We begin with a small designed protein, a minibinder, modelled against a site-specific integrase from Actinomycetes, a type of enzyme that cuts and rejoins DNA at particular sequences. Every structure and every outcome here is computed, so read each statement about binding as a model's prediction and not as a laboratory result.

Target sequence: MQLFFTDQRKVWRVSQVAGLSQAELSALFTRRLVPSGTPILLDEAMRPVEPVSSWFRSLALERKDAKTMRSYAYSVLMLLHFLLARERDLQSVTETDLREFRLWRQDEAEEVVGDAAWDRDWAAIESLTGI

Starting design: MKFIKVSKEELKKMLKVLIKYSNLLVYLIFDKKNNGFILRLESTKTGKVIVFFISLDGSKFKVYDKDGEVYFENAEELKEYLKK

In silico complex, binder last:
């Protein structure tokens, strides 16, 4: 899995690659570009990872700021790595899984986090899962 | 990842097909690892998602939907695909 973030400033480079006129560039992108810093998670086959990708779209449409979306995206990516290593998927995640993730995140991970960083992780996880 | 070679002229035609469709959200990403751009297109009407990859030199092109890799030889095939 790989996490990407959108960047509206790259529009001019697409025009250069494809040889689009300014009118064509405007018609393709104006009022269609999502905000810069919007996260996208793709698998190794370039498919959107669900349900996470739909949730990122919701965050962008709610106009969450880019710093918050980036933080949420990395928190959820860490959760996905934790679950994958244990052969669990996000759609069947339980409260017990999340308590185990907290213990791992705060005590066992290579880069452990304190309570403030955990509170940010939890905000993202609650937003995604509703638990 | 396997790429399809396209001419710059055919790539331009494919992108021009997209201009005629309303109700699209566009996610623009620079993929530094693969030296190209990812365009994630989402219909606000149907929720359908299509992912394009375009190399920086314009010679490599790929299309994916939720079921995997989709192949188009030319812009007319892309146009027919989008009518679905």

The binder lies on the target with its first helix and its first two strands. In helix 1, Leu11 packs on the target's Ala18, the Lys12 side chain hydrogen-bonds to the backbone of Gly19, and Lys16 forms a salt bridge with Glu24. Ile19 sits against Glu24, Ala27 and Leu28. Strand 1 runs through the middle: Val26 and Leu28 make backbone-to-backbone hydrogen bonds with the target, while Tyr27 and Ile29 cover Thr6 and Ile40. In strand 2, Phe37 rests on Lys10, Arg13 and Val14, Arg40 lies on Ile40, and Glu42 forms a salt bridge with Arg57. Tyr64, in strand 4, covers Ala45 and Met46.

Each mutant below is compared with the working design, meaning the best version so far. A change is kept only if its mutant ranks better.

We start in helix 1 with L15I. Leu15 faces the target but makes only glancing contact with Ala18, Leu20 and Leu28. The mutant ranks about level with the working design, which stays as it is. Ile15 now packs on Leu20, while nearby Leu11 lets go of Ala18. Leucine and isoleucine are similar in size and equally greasy, which probably explains the small effect.

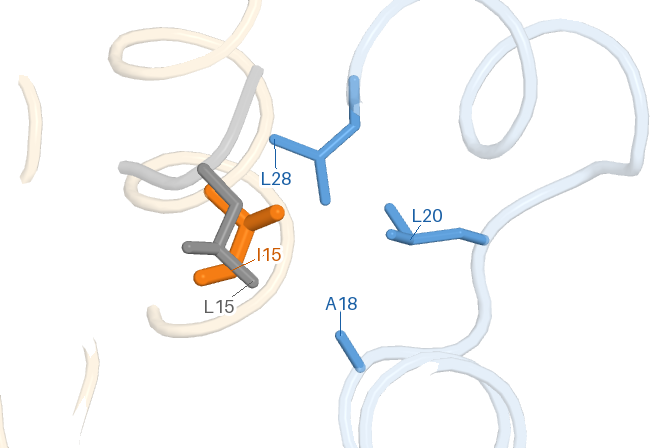
Close-up of L15I, with the old side chain in gray, the new one in orange, and target residues Ala18, Leu20 and Leu28 in blue. Here and below, any dashes link polar atoms that lie close in one sampled model; the discussion ignores those that don't recur across predictions.

The second mutant combines Y21I + G68E, both in loops. Tyr21 uses its backbone to hydrogen-bond to Arg32, and Gly68 lies near Arg47. Predicted binding hardly moves, and neither change is kept. Ile21 makes the same backbone hydrogen bond, which likely explains why losing the tyrosine ring costs little. Glu68 finds no lasting partner, even with the positive Arg47 nearby. Tyr64 moves from Ala45 and Met46 onto Arg47, and Leu11 loses Ala18.

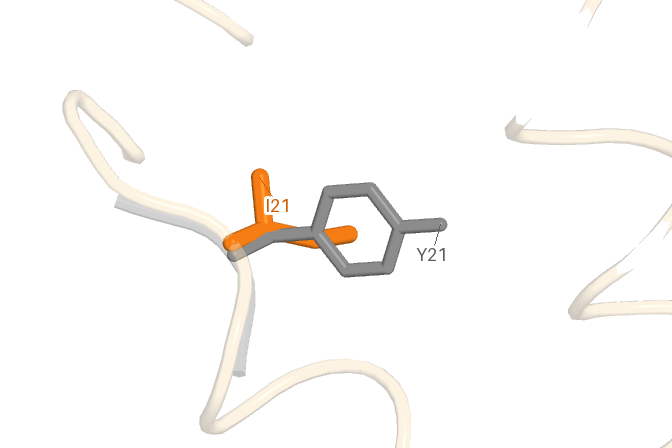
Close-up of Y21I; no target residue is close enough to be drawn.

Now R40V, in strand 2. Arg40 lays its long, charged side chain against the target's Ile40. This change is predicted to improve binding, so Val40 joins the working design. Val40 still packs on Ile40, now with a compact apolar side chain, and the likely reason is that greasy meets greasy without a charge in the way. Other contacts shift too: Tyr27 gains a hydrogen bond to Arg57, Val49 reaches Pro48 and Val51 reaches Met46, while Tyr27 loses Thr38, Asp31 loses Phe4 and Ile38 loses Leu42.

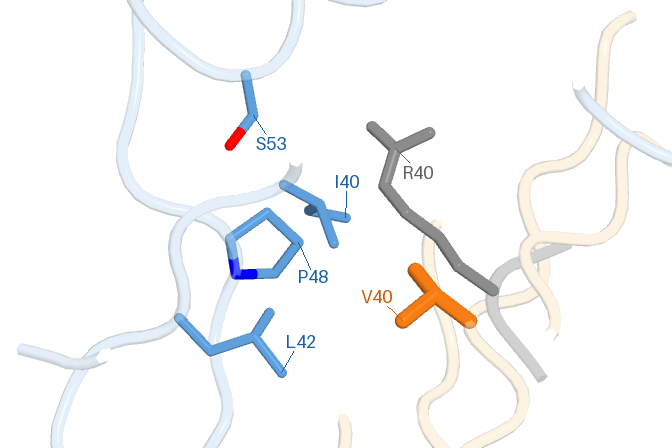
Close-up of R40V with target residues Ile40, Leu42, Pro48 and Ser53.

The following mutant carries L11P + V51F. Leu11, in helix 1, packs on Ala18; Val51, in strand 3, packs on Met46. The modelled interaction gets weaker, and the working design keeps both original residues. Pro11 has no steady contact with the target, while Phe51 turns to Leu42 and Pro48. Elsewhere, Tyr27 loses its hydrogen bond to Arg57 and Ile38 loses Phe4. Proline fits poorly inside a helix, which may be part of the problem, but the pair does not show which change does the harm.

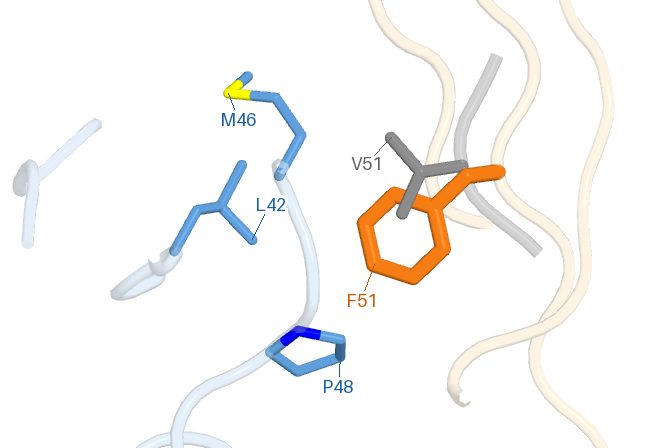
Close-up of V51F with target residues Leu42, Met46 and Pro48.

I54L is a change in strand 3, where Ile54 only brushes the target's Val17. It makes no real difference to the ranking, and Ile54 stays. Leu54 does pack on Val17, and Leu39 picks up Phe29, yet these extra contacts bring no predicted gain. Swapping one aliphatic side chain for another of the same size is a mild change, which fits the result.

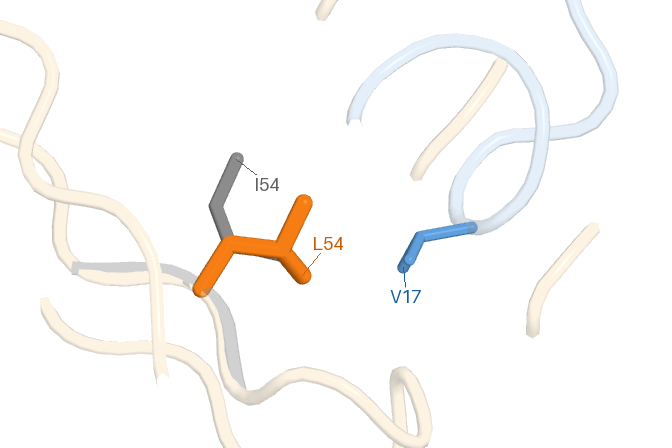
Close-up of I54L with target residue Val17.

With S22N we return to the loop after helix 1. Ser22 lies close to Arg32 but has little contact with it. Expected affinity is practically unchanged, so the serine remains. Asn22 sits just as loosely beside Arg32, and the only new contact is Leu15 on Leu28. One small polar residue has replaced another at the rim, which probably matters little.

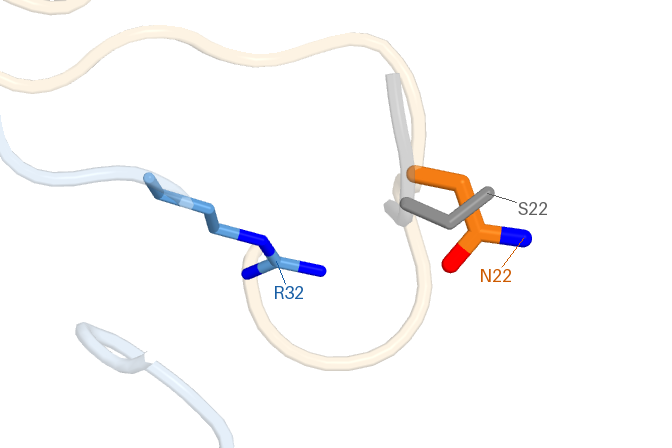
Close-up of S22N with target residue Arg32.

The next mutant joins L28K + I38F. Leu28, in strand 1, packs on Lys10, Val11 and Val14 and shares a backbone-to-backbone hydrogen bond with Asp7. Ile38, in strand 2, packs on Phe4 and Met46. The mutant ranks far worse, and both changes are dropped. The model no longer gives a placement that can be trusted, so there are no new contacts to interpret. A plausible cause is the positive charge of Lys28 arriving among apolar side chains and beside Lys10, though the part played by Phe38 cannot be separated.

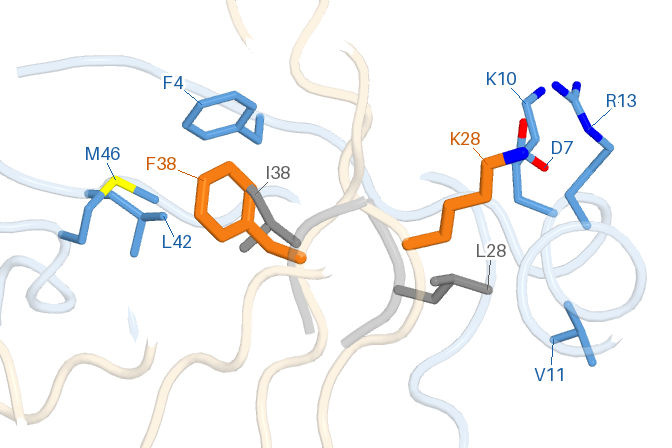
Close-up of L28K and I38F, with the mutant laid onto the earlier design's pose and target residues Phe4, Asp7, Lys10, Val11, Arg13, Leu42 and Met46.

Y27G + F37Y changes two aromatic positions together. Tyr27, in strand 1, packs on Thr6, Val34 and Ile40 and hydrogen-bonds to Arg57; Phe37, in strand 2, covers Lys10, Arg13 and Val14. The pair is expected to hurt binding badly, and the working design stands. Gly27 only grazes Thr6 and Gln8, Tyr37 only grazes Arg13, and the whole binder shifts on the target. Helix 1 loses contacts as well, including the backbone hydrogen bond from Leu18 to Arg32. Glycine has no side chain to fill the space left by tyrosine, which is probably a large part of the loss.

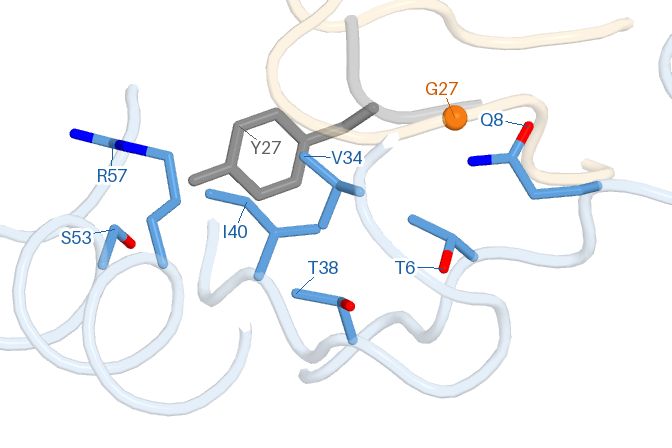
Close-up of Y27G with target residues Thr6, Gln8, Val34, Thr38, Ile40, Ser53 and Arg57.

V40G + D65E revisits strand 2, where Val40 packs on Ile40, and adds a loop position, where Asp65 lies loosely near Arg47. This mutant is predicted to impair binding, so Val40 and Asp65 stay. Gly40 makes no steady contact, while Glu65 sits much as Asp65 did, with the same charge. Contacts from Lys16, Leu18 and Ile19 in helix 1 also disappear. The missing side chain at position 40 is the likelier cause, but the two changes were made together.

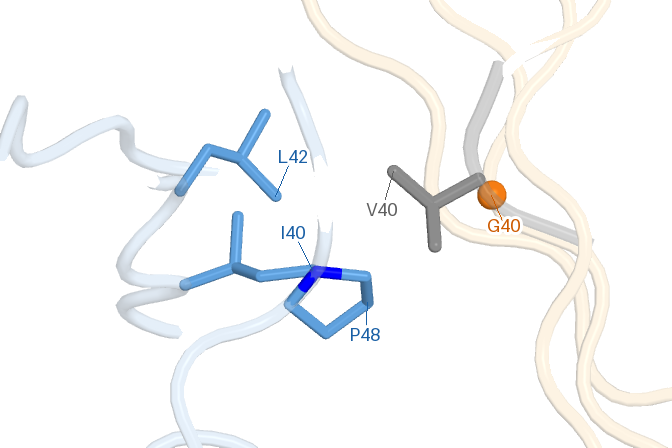
Close-up of V40G with target residues Ile40, Leu42 and Pro48.

M1G + V26I pairs the first residue, which has no steady contact with the target, with a central position in strand 1. Val26 packs on Phe29, Arg32 and Leu33 and makes backbone-to-backbone hydrogen bonds with Arg32 and Val34. The modelled interaction gets stronger, and both changes enter the working design. Ile26 keeps the same partners and the same hydrogen bonds, and Leu39 now packs on Phe29. Isoleucine is slightly larger than valine and may fill this apolar spot better; the contribution of Gly1 remains unknown.

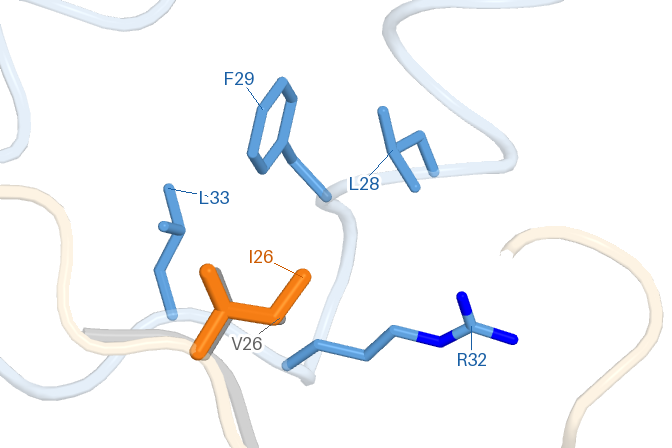
Close-up of V26I with target residues Leu28, Phe29, Arg32 and Leu33.

Two strand 2 positions change in F37W + E42R. Phe37 packs on Lys10, Arg13 and Val14, and Glu42 holds Arg57 in a salt bridge. The mutant ranks worse, and neither change is adopted. Trp37 keeps Arg13 and Val14 and gains Val17 but gives up Lys10. Arg42 forms a salt bridge with the target's Glu50 in place of the one with Arg57. Putting a positive residue where a negative one had faced Arg57 is a likely cost, though the larger ring at position 37 may contribute.

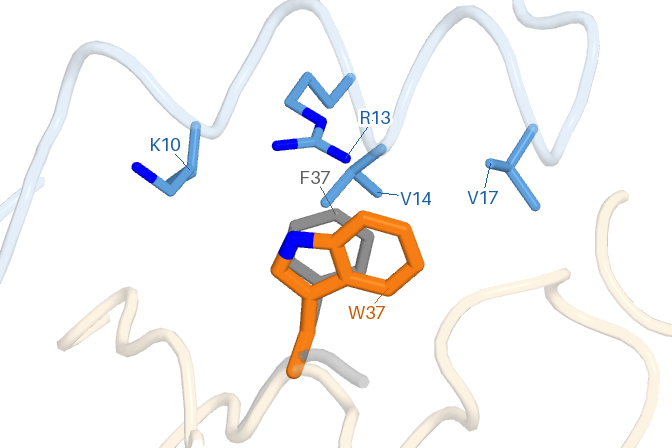
Close-up of F37W with target residues Lys10, Arg13, Val14 and Val17.

L18K is a single change in helix 1. Leu18 packs on the target's Leu28, and its backbone hydrogen-bonds to Arg32. The change is expected to reduce affinity, so Leu18 remains. Lys18 barely meets Arg32, and both the apolar packing and the backbone hydrogen bond are gone. A positive side chain beside a positive arginine, replacing a greasy one beside a leucine, is a reasonable explanation.

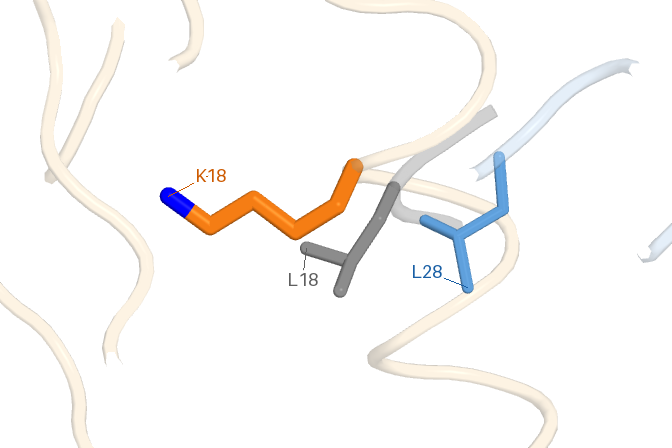
Close-up of L18K with target residue Leu28.

L56M falls in a loop, where Leu56 skims Arg13 and Val17. The ranking stays about where it was, and the leucine is retained. Met56 skims the same two residues. Both side chains are apolar and similar in size, so a small effect is unsurprising.

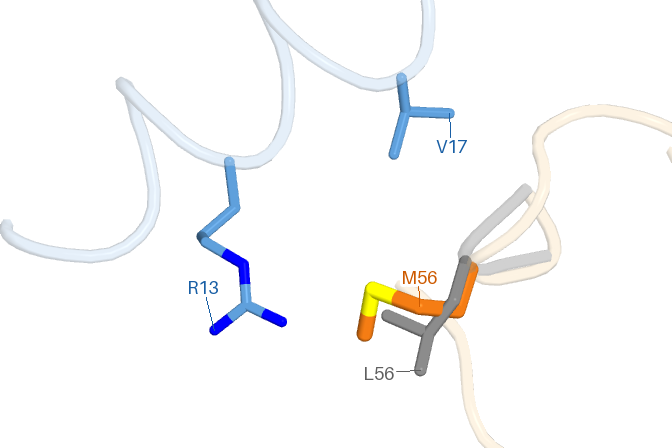
Close-up of L56M with target residues Arg13 and Val17.

L18P + I26A returns to two familiar positions. Leu18 packs on Leu28 and hydrogen-bonds to Arg32 through its backbone; Ile26 packs on Phe29, Arg32 and Leu33 and pairs with the target's backbone. Together the changes are predicted to weaken binding, and the working design is unchanged. Pro18 keeps the backbone hydrogen bond but not the packing on Leu28. Ala26 still touches the same residues and keeps its own hydrogen bonds, but alanine offers much less apolar surface. That may matter, as may a proline in the helix, and the pair leaves their shares unresolved.

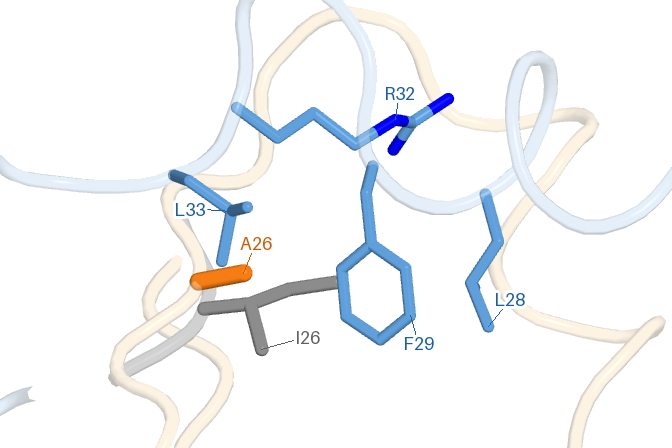
Close-up of I26A with target residues Leu28, Phe29, Arg32 and Leu33.

Y27F + Y64F removes two hydroxyl groups. Tyr27 packs on Thr6, Val34 and Ile40 and hydrogen-bonds to Arg57, while Tyr64 packs on Met46. The mutant ranks worse, so both tyrosines stay. Phe27 keeps its ring against the same neighbors and also touches Thr38 and Arg57, but the hydrogen bond is gone. Phe64 still packs on Met46. The lost hydrogen bond is the clearest suspect, although Leu18 also loses its packing on Leu28.

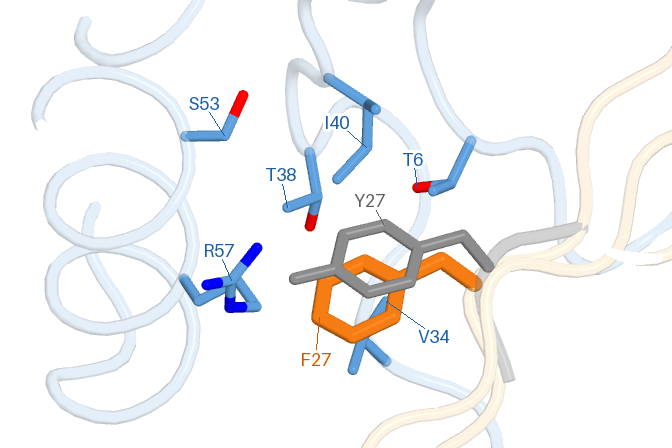
Close-up of Y27F with target residues Thr6, Val34, Thr38, Ile40, Ser53 and Arg57.

K2N + D65P touches the edges of the binder. Lys2, near the start of the chain, has no steady contact, and Asp65, in a loop, lies loosely near Arg47. The pair is expected to enhance affinity, and both changes are carried forward. Asn2 still has no partner, and Pro65 sits near Arg47 as loosely as before. Farther away, Lys8 takes over Ala18 from Leu11, Leu15 packs on Leu20 and Ile26 reaches Leu28, while Lys12 loses a salt bridge with Glu24. These contacts do not clearly explain the gain, and neither change can be given the credit alone.

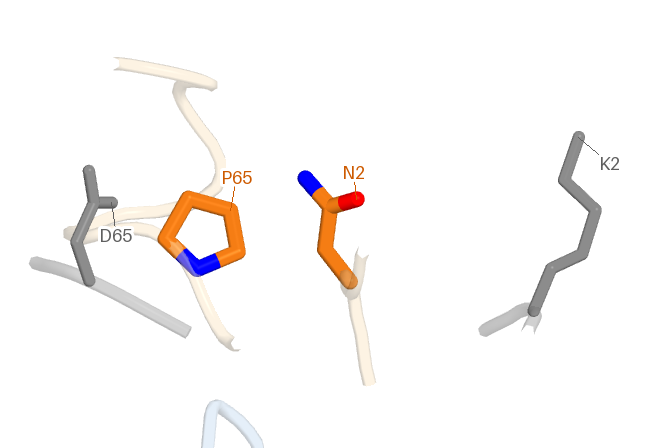
Close-up of D65P and K2N; no target residue is close enough to be drawn.

L28H + F61W tests the center of strand 1 again. Leu28 packs on Lys10, Val11 and Val14 and pairs with the backbone of Asp7; Phe61, in strand 4, barely reaches Val17. The modelled interaction becomes far weaker, and both changes are rejected. His28 keeps the backbone pairing, and its side chain adds a hydrogen bond to the backbone of Asp7, but its packing on Val14 is lost. Trp61 packs on Val17 and Ala18. A polar ring in an apolar spot is the likely trouble, with the caveat that Trp61 came along with it.

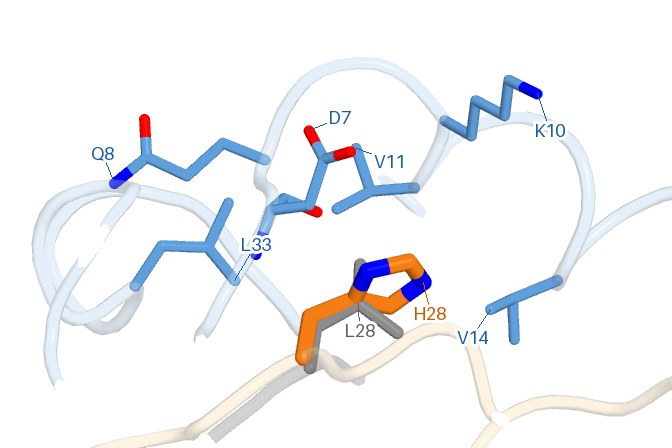
Close-up of L28H with target residues Asp7, Gln8, Lys10, Val11, Val14 and Leu33.

L15D + Y27L pairs helix 1 with strand 1. Leu15 packs on Leu20, and Tyr27 packs on Thr6, Val34 and Ile40 while hydrogen-bonding to Arg57. The mutant ranks far worse, and the working design keeps both residues. The model offers no dependable placement, so new contacts cannot be read. Asp15 puts a charge where a greasy side chain met a leucine, and Leu27 cannot make tyrosine's side-chain hydrogen bond; either could contribute.

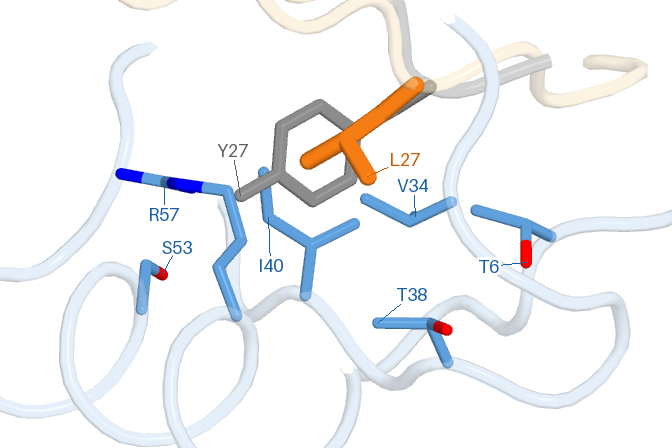
Close-up of Y27L with target residues Thr6, Val34, Thr38, Ile40, Ser53 and Arg57.

K84N changes the final residue of the chain, where Lys84 has no steady contact with the target. Predicted binding is about the same, and the lysine stays. Asn84 makes no steady contact either, which fits a position away from the interface.

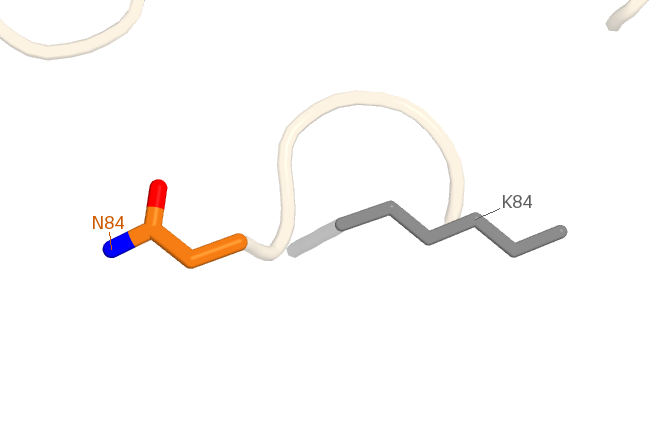
Close-up of K84N, with the old binder laid onto the new pose; no target residue is close enough to be drawn.

The overall best is therefore the working design that took in K2N + D65P, on top of R40V and M1G + V26I. It ranks far better than the starting design.

Final design: GNFIKVSKEELKKMLKVLIKYSNLLIYLIFDKKNNGFILVLESTKTGKVIVFFISLDGSKFKVYPKDGEVYFENAEELKEYLKK

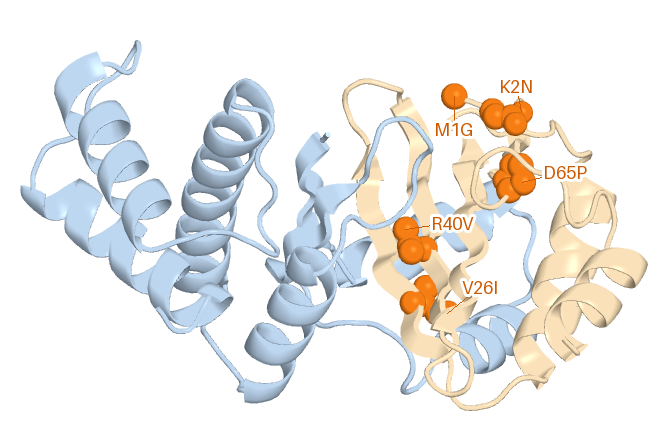
The whole final complex, with the target in pale blue, the binder in pale orange, and the side chains that differ from the start as orange spheres.

What does this target want from a binder? The predictions favor an apolar strand 1 and strand 2 laid across the target's greasy surface, with a few polar contacts at chosen points. Position 28 should be leucine, packed on Lys10, Val11 and Val14; lysine and histidine there both appear in mutants that rank far worse, though each had a companion change. Position 26 favors a full-sized aliphatic side chain against Phe29 and Leu33, with isoleucine in the best design and alanine in a weaker pair.

Position 27 favors tyrosine, which combines a ring over Thr6, Val34 and Ile40 with a hydrogen bond to Arg57. Glycine, phenylalanine and leucine all sit in weaker mutants, always alongside another change. Position 40 favors a compact apolar residue against Ile40: valine beats arginine on its own, and glycine appears in a weaker pair. Phenylalanine at 37 and glutamate at 42, facing Arg57, are the safer choices, though their replacements were never tested alone.

In helix 1, leucine at 18 is favored, and lysine there is unfavorable by itself. Position 15 accepts leucine or isoleucine, while aspartate belongs to a mutant that fails badly in the model. Lys12 and Lys16, which meet Gly19 and Glu24, look useful but were not varied.

Avoid charges in the apolar center, side chains too small to cover it, and, more tentatively, prolines within the helix. Mild swaps at 22, 54, 56 and 84 change little. The benefits of Gly1, Asn2 and Pro65 remain open, because each arrived with a partner.